# Nanobody variants against a DUF4412 domain-containing protein from Azorhizobium

Target sequence: MSIRTGLLAVTTLAAGLGAAAADPLPYPSADFALKAVLRDGGSLDLAYADGRMRLELLPKSSPTLIVGIADLKSGKVALMVPSMPKMAMQTDLPPSFSFAALTGSGTKTGTDTVAGEACDLWKIDPVPSQTTAGPTTACITADGIALRTHVEIQGKPQLVYEATALTRGPQDPRQFMVPHGVQTVKLPKSAVAAVPGLNLLAAPSAP

Starting nanobody (residues numbered sequentially along each chain, not by an antibody scheme): DVQLVESGGGLVQPGGSLRLSCAASESFLRGHSMAWYRQGPGEQRELVAVITATGKTYYADSVKGRFTISRDNAKNMVYLLMSNLRPEDTAVYYCNRLFSGPWGQGTQVTVSS

Computed backbone of the complex, before any changes:
Amino acid sequence: MSIRTGLLAVTTLAAGLGAAAADPLPYPSADFALKAVLRDGGSLDLAYADGRMRLELLPKSSPTLIVGIADLKSGKVALMVPSMPKMAMQTDLPPSFSFAALTGSGTKTGTDTVAGEACDLWKIDPVPSQTTAGPTTACITADGIALRTHVEIQGKPQLVYEATALTRGPQDPRQFMVPHGVQTVKLPKSAVAAVPGLNLLAAPSAP
Amino acid sequence: DVQLVESGGGLVQPGGSLRLSCAASESFLRGHSMAWYRQGPGEQRELVAVITATGKTYYADSVKGRFTISRDNAKNMVYLLMSNLRPEDTAVYYCNRLFSGPWGQGTQVTVSS
């Protein structure tokens, strides 16, 4: 006799329709420079080439200009300040480092325009093995440039930075090197908390 | 590929003044911190003055109160006004982005009677 239960078995195919796949975040494939405003109203200049990054940070809350040269492949950063012009302080990038070139996975949630550039809004999946939260949302261009990032503090999104200008193109490779005559000093783990400006590379902390 | 040129050096007497100029391309200068360095005879290059993209300035102790760094973003220029010059200010002066290379030829400043 007629079997109506076969049509109900077809409806179980809908279970696959509700699964949102986590996708890898786009990562920069080409060189660029950007300018941005920090959460405190200070300024950031950033250059990127092939996994290397130069950051110039001028926080509004501090009179100190900080220059960072980061190697994203090794997870190291060299910090320089004008008041100590012969020394670069090498340390680890903070686990919550949230500038321009993001790794991880997430889900697209929309689109926006930042610095005149179209970008996709991403909700970023937490990394279960990390005890320190990284970025939770970002606006990322199709070619992998994160123009704006947020972290979550007490359930609220908090801005890390927002780009005001983007320039694609080759970057002078010498800006990613500690200059001749500047001595690199590796900092012990116990001294990292005292490094001026390192907390600016991390996500904002709770008050 | 030349992105900057230093000029304005010369011979001056102690107590004299000079203004150094740094002409750079818009892409090299605009939005970046710029610095003057100097290298005296037999000495290492040292940082002399910094001006940030927003116009904040920093000076080496040896030149504070005598030297003034400035920038004109519309003309793509950075300047170093040197006053009350001393024999120990004798050096080749270089302009660059802060903590960056490569170096230009520089401009010679000689302070002698």
């Amino acid at each position: 006799m007629s079997i109506r239960t076969g049509l109900l078995a077809v409806t179980t195919l809908a279970a696959g329709l509700g699964a949102a796949a986590a996708d890898p975040l786009p990562y920069p494939s080409a060189d660029f420079a950007l300018k941005a405003v920090l959460r405190d109203g200070g300024s950031l200049d950033l250059a990127y080439a092939d996994g290397r990054m130069r950051l110039e940070l001028l926080p509004k809350s501090s009179p100190t200009l900080i220059v960072g040269i980061a190697d994203l492949k090794s997870g190291k950063v060299a910090l320089m300040v004008p008041s100590m012009p012969k020394m670069a302080m090498q340390t680890d990038l903070p686990p919550s480092f949230s500038f321009a070139a993001l790794t991880g996975s997430g889900t697209k949630t929309g689109t926006d325009t930042v610095a005149g550039e179209a970008c996709d809004l991403w909700k970023i999946d937490p990394v279960p093995s990390q005890t320190t939260a990284g970025p939770t949302t970002a606006c990322i261009t199709a070619d992998g440039i994160a123009l704006r990032t947020h972290v979550e503090i007490q359930g609220k999104p908090q801005l890390v930075y927002e780009a005001t200008a983007l320039t694609r193109g080759p970057q002078d490779p010498r800006q990613f090197m500690v200059p001749h005559g500047v001595q690199t000093v590796k900092l012990p783990k116990s001294a990292v908390a005292a490094v001026p400006g390192l907390n600016l590379l991390a996500a904002p902390s709770a008050p | 590929d030349v992105q900057l040129v230093e000029s304005g050096g010369g011979l001056v007497q102690p107590g004299g003044s000079l203004r150094l100029s740094c002409a750079a391309s818009e892409s090299f200068l605009r939005g970046h911190s710029m610095a003057w360095y100097r290298q005296g005879p037999g000495e290492q290059r040292e940082l002399v003055a910094v001006i940030t993209a927003t116009g904040k300035t920093y000076y080496a102790d040896s030149v504070k109160g005598r030297f003034t760094i400035s920038r004109d973003n519309a003309k793509n220029m950075v300047y170093l006004l040197m006053s009350n010059l001393r024999p120990e200010d004798t050096a080749v002066y270089y302009c660059n982005r802060l903590f960056s290379g490569p170096w230009g030829q520089g401009t010679q400043v000689t302070v002698s009677s």

All structures and binding changes described here are computational predictions rather than measurements.

## L98W

Replacing the binder's Leu98, in CDR3, with tryptophan gives a predicted loss. The starting nanobody, our first working design, has no reliable placement on the target, and the large indole ring does not supply one. There are thus no trustworthy contacts to explain the loss.

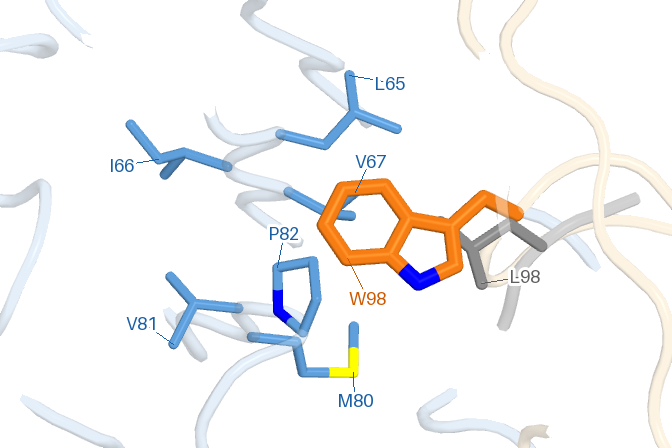
L98W near target Leu65, Val67 and Pro82, with the old side chain in gray, the new one in orange and target residues in blue. Dashes in these pictures mark polar contacts in a single prediction; the description keeps to bonds found in a majority of the models.

## L98F and F99M

Together, L98F and F99M are predicted to impair binding. These CDR3 neighbors stay hydrophobic, but the aromatic ring moves one position earlier. Docking remains uncertain, and neither replacement can be singled out.

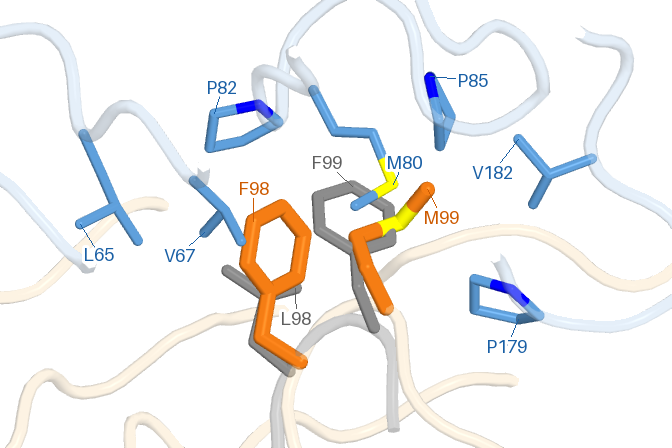
L98F and F99M with target Leu65, Val67, Met80 and Pro82.

## L98Q and S100R

The variant carrying L98Q and S100R is a poorer predicted binder. CDR3 trades a hydrophobic side chain for an amide and acquires a positive charge, without settling into a definite binding mode.

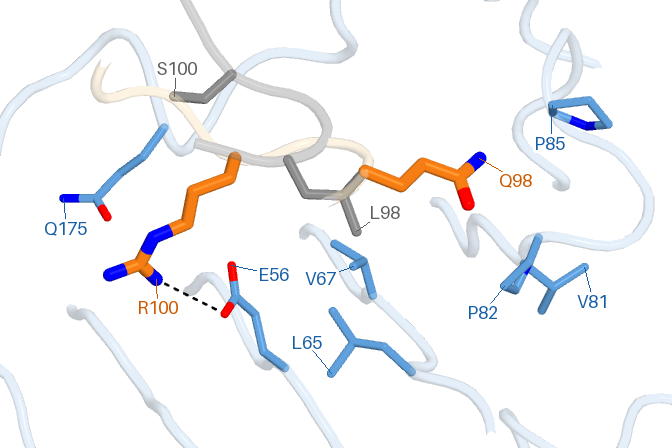
L98Q and S100R with target Glu56, Leu65, Val67 and Gln175.

## S33G

Predicted affinity is lower with S33G. This CDR1 replacement removes a hydroxyl and loosens the backbone, though the model is too uncertain to say whether either matters.

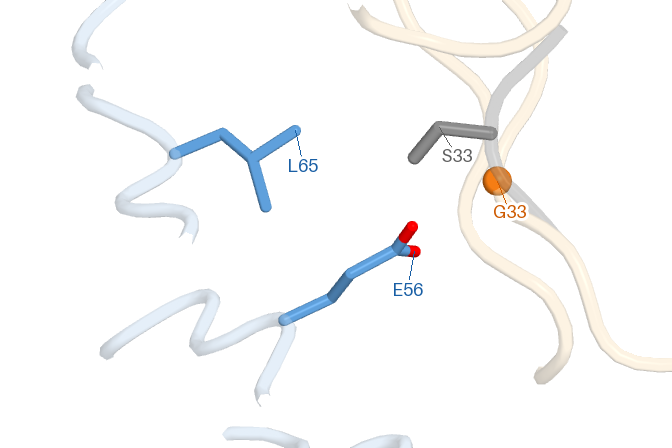
S33G with target Glu56 and Leu65.

## F99H

F99H brings a predicted loss. Histidine keeps a flat ring in CDR3 but is smaller and more polar than phenylalanine. Neither residue has dependable contacts to compare.

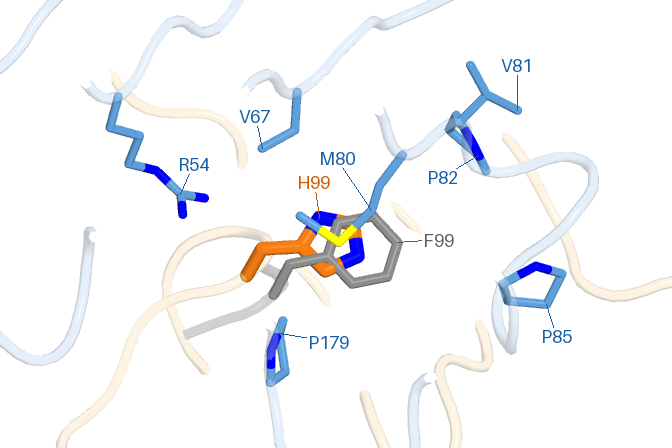
F99H with target Arg54, Val67, Met80 and Pro82.

## L98Q

On its own, L98Q also lowers predicted affinity, so glutamine is unfavorable here even without Arg100. The nanobody's position is still unresolved.

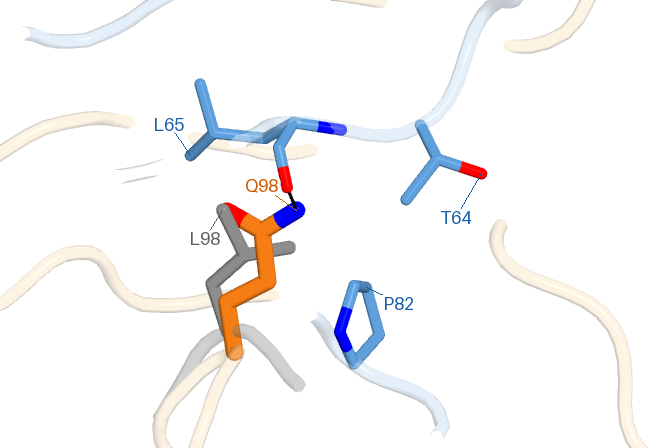
L98Q with target Thr64, Leu65 and Pro82, the old binder laid onto the new pose.

## S33Y

S33Y is predicted to impair binding, again without a credible complex. Both shrinking and enlarging this CDR1 residue fare worse, which suggests a preference for serine's small polar side chain.

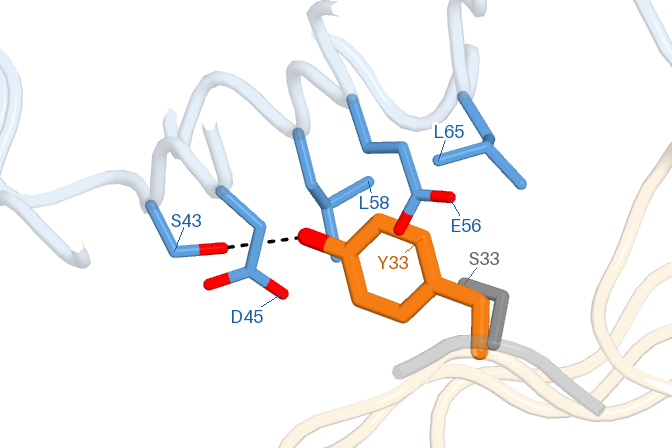
S33Y with target Asp45, Glu56, Leu58 and Leu65.

## F99L

With F99L, the nanobody is a poorer predicted binder. Hydrophobicity alone seems insufficient to stand in for the phenyl ring, although no firm geometry supports that inference.

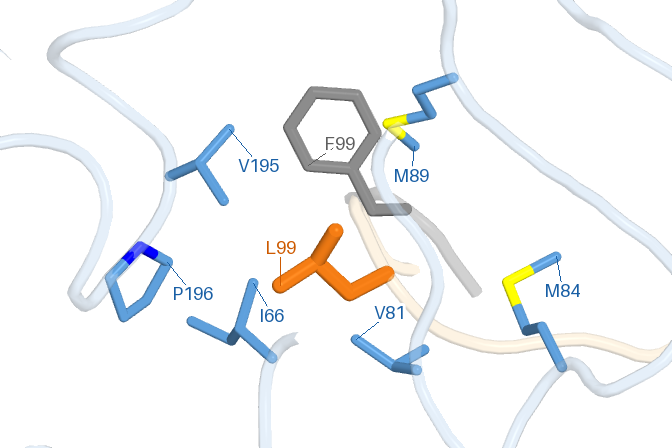
F99L with target Ile66, Val81 and Met84, the old binder laid onto the new pose.

## F99R

A predicted loss follows F99R. Arginine puts a long, flexible cation in place of a rigid nonpolar ring, and the model identifies no convincing partner for it.

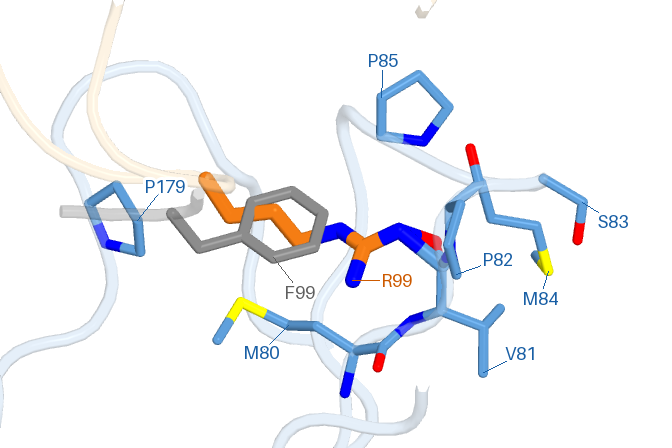
F99R with target Met80, Val81, Pro82 and Pro179.

## F99E

F99E lowers predicted affinity as well. The docking stays ambiguous, but since both signs of charge do worse, position 99 does not appear simply to lack an electrostatic partner.

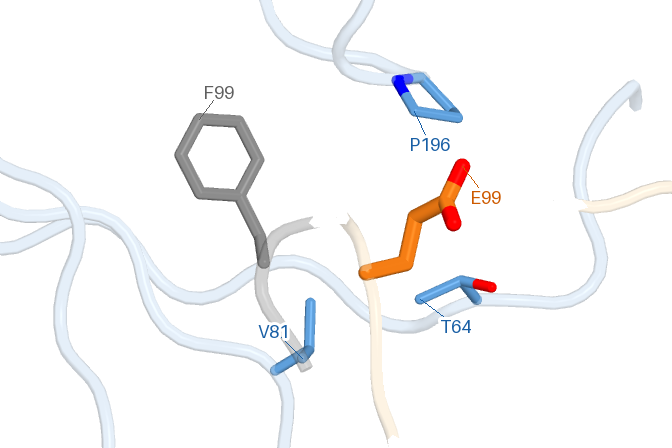
F99E with target Thr64, Val81 and Pro196, the old binder laid onto the new pose.

## L98M

L98M yields a poorer predicted binder. Methionine is close to leucine in size and hydrophobicity, but unbranched and more flexible. Shape may matter, though there is no settled interface to check this against.

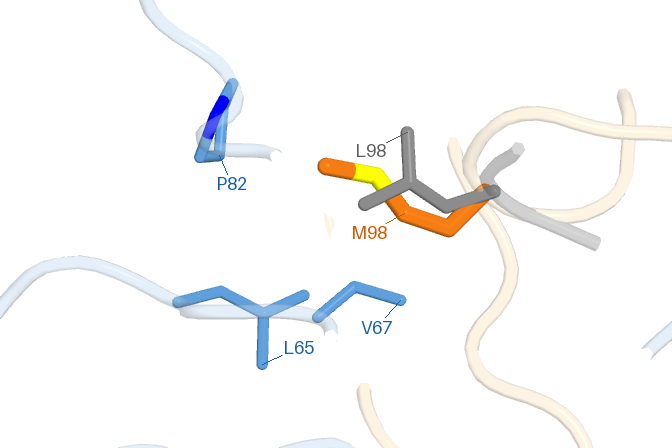
L98M with target Leu65, Val67 and Pro82.

## F99D

Binding is predicted to suffer with F99D. Aspartate's short, charged side chain is costly to bury, but this model cannot show reliably where it sits.

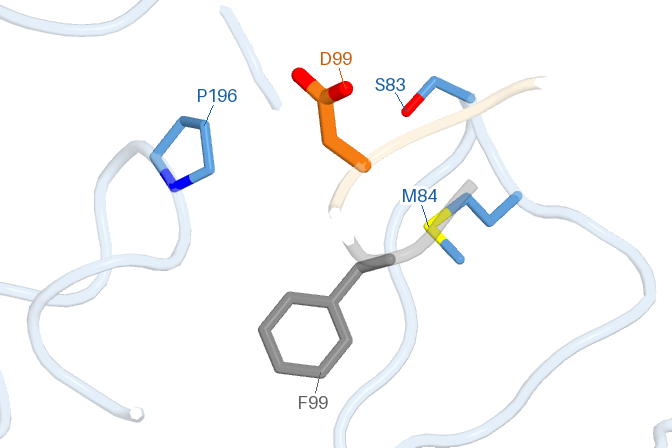
F99D with target Ser83, Met84 and Pro196, the old binder laid onto the new pose.

## L98N

L98N is a predicted loss. Asparagine roughly keeps leucine's branched outline while making it polar, so shape alone seems not to be enough. The binding site remains undefined.

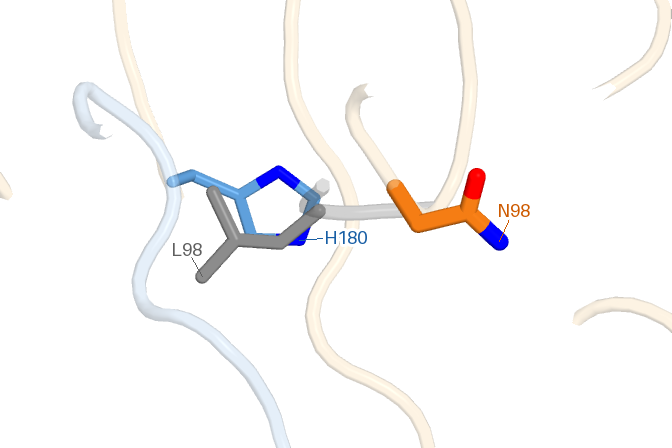
L98N with target His180, the old binder laid onto the new pose.

## F99Q

Predicted affinity falls with F99Q, and the placement is still doubtful. A neutral amide joins the other unfavorable substitutes for Phe99, so the starting sequence remains the working design.

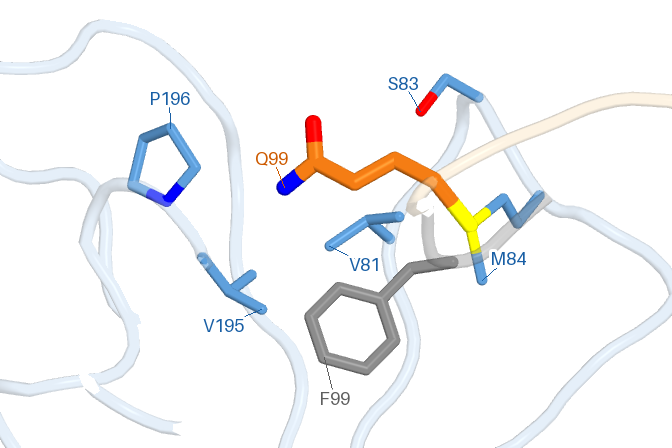
F99Q with target Val81, Ser83 and Met84, the old binder laid onto the new pose.

## G31Q and K56D

Combining G31Q in CDR1 with K56D in CDR2 gives a predicted gain, and this variant becomes the working design. The nanobody now has a credible position on the target. Its Gln31 grazes target Lys35 and Asp45, while its Asp56 rests against target Leu58.

Glutamine offers hydrogen-bonding groups that glycine lacks, and aspartate reverses the charge at position 56. Either could help, but the modest contacts do not explain the gain, and the replacements are not tested separately.

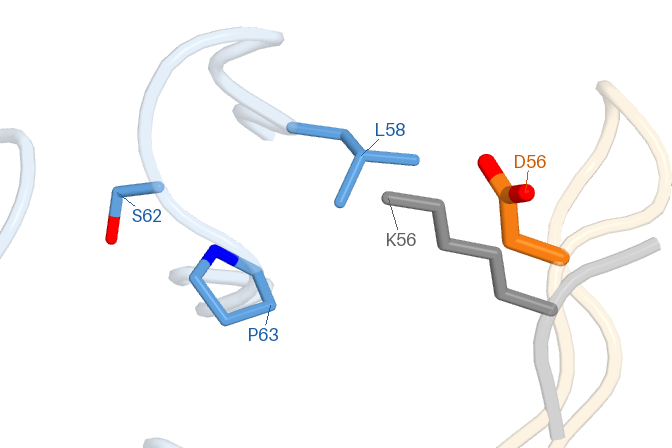
K56D with target Leu58, Ser62 and Pro63.

## R97E and L98K

The CDR3 pair R97E and L98K causes a large predicted loss. In the working design, binder Arg97 forms a salt bridge with target Glu56 and a hydrogen bond with Gln175, while lying against Arg54 despite their like charges. Binder Leu98 makes a backbone hydrogen bond with target Arg54 and nestles against Leu65 and Val67.

After the replacements, the model can no longer place the nanobody reliably. Glutamate would plausibly be repelled by target Glu56, and lysine would bring charge to a hydrophobic patch. How much each contributes is unknown, and both are discarded.

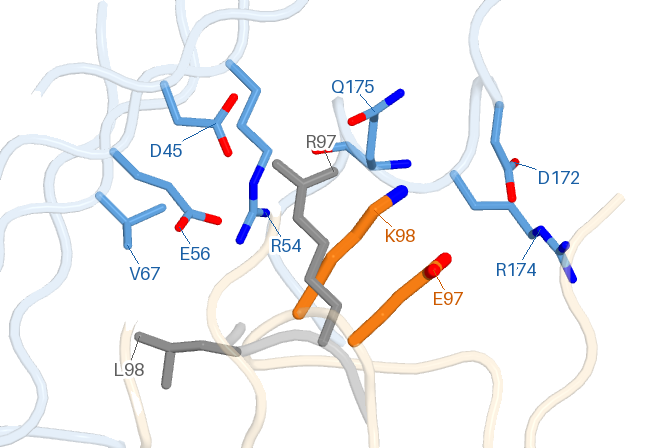
R97E and L98K with target Arg54, Glu56, Val67 and Gln175, the variant laid onto the earlier design's pose.

## Y58F

Y58F, in CDR2, is predicted to improve binding and is carried forward. Binder Tyr58 hydrogen-bonds to the backbone of target Pro63 and Leu65 and lies against both residues. Phenylalanine gives up those bonds along with the hydroxyl, keeps the contact with Leu65, and meets target Leu58 in place of Pro63. Elsewhere, binder Leu98 loses its contact with Val67.

A plausible reading is that a wholly nonpolar ring suits these leucines better. A hydrogen bond at an interface replaces bonds to water, so its net value can be small.

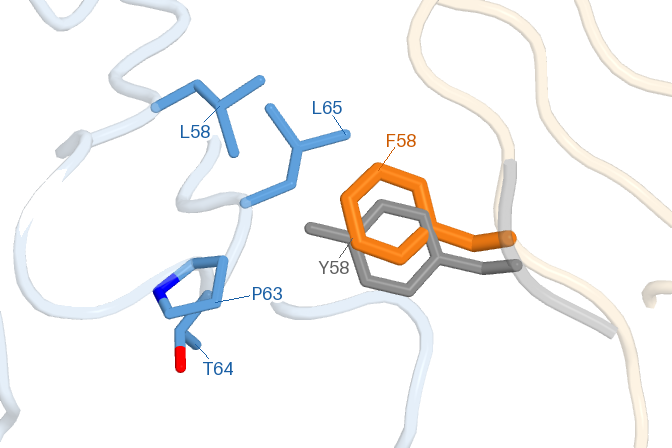
Y58F with target Leu58, Pro63, Thr64 and Leu65.

## S100G

Predicted affinity is higher with S100G, which joins the working design. Binder Ser100, in CDR3, only brushes target Arg174, Gln175 and Pro179, and glycine retains just a light touch on Pro179.

The larger changes lie elsewhere, because the nanobody shifts on the target. Binder Gln31 gains hydrogen bonds to the backbone of Pro170 and Asp172 and settles against Gln171. In exchange, binder Leu47 loses its packing against target Pro85, Asp56 against Leu58, and Arg97 against Gln175. Glycine's small size and backbone freedom may permit this repositioning, which would make its benefit indirect.

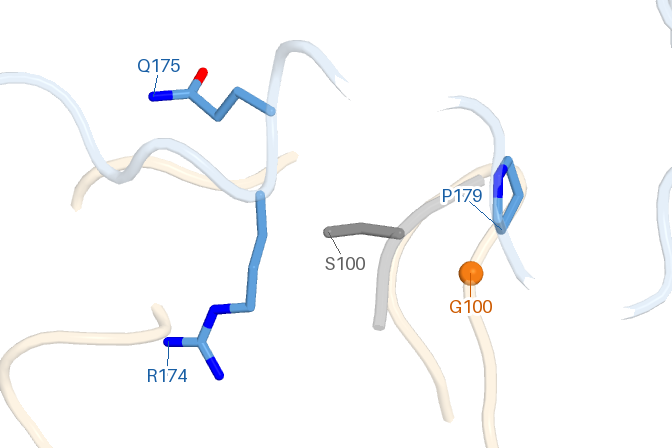
S100G with target Arg174, Gln175 and Pro179.

## The resulting design

The best design carries G31Q, K56D, Y58F and S100G. It is a far better predicted binder than the start, and its interface is modelled with confidence.

Final sequence: DVQLVESGGGLVQPGGSLRLSCAASESFLRQHSMAWYRQGPGEQRELVAVITATGDTFYADSVKGRFTISRDNAKNMVYLLMSNLRPEDTAVYYCNRLFGGPWGQGTQVTVSS

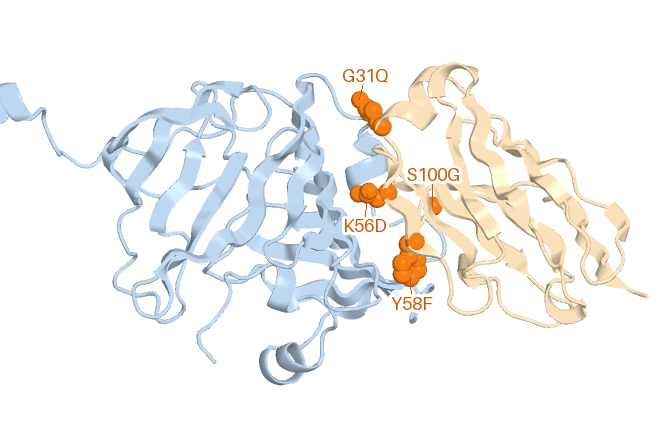
The final complex, with the target in pale blue, the binder in pale orange and the side chains that differ from the start as orange spheres.

## What this target wants from a binder

The predictions favor hydrophobic side chains over the target's nonpolar strand residues and adjoining loop. In the final model, binder Phe58 covers Leu58, Thr64 and Leu65, and Leu98 contacts Leu65 and Val67 while keeping its backbone hydrogen bond with Arg54. Binder Phe99 lies across Val67, Met80, Val81 and Pro82, with framework Leu47 also touching Pro82. Every variant altering Leu98 or Phe99 fares worse, although most are judged before a reliable complex emerges.

Polar partners suit the rest of the site. In CDR1, binder Gln31 hydrogen-bonds to target Gln175 and the backbone of Pro170 and Asp172, His32 to Asp172, and Ser33 to Glu56, while Phe28 leans on Arg174. In CDR2, binder Thr54 hydrogen-bonds to target Lys35 and Asp45. Binder Asp56 forms a salt bridge with Lys35 and a hydrogen bond with Ser43, despite the nearby negative charge of Asp45. Binder Arg97 now bonds to the backbone of target Arg174. Of these positions, 28, 32, 47 and 54 are never varied, so their roles rest on the model alone.

Overall, the predictions favor leucine at 98, phenylalanine at 58 and 99, serine at 33, glycine at 100, and glutamine at 31 together with aspartate at 56. They argue against polar, charged or reshaped side chains at 98 and 99, glycine or tyrosine at 33, and especially the combination of glutamate at 97 with lysine at 98.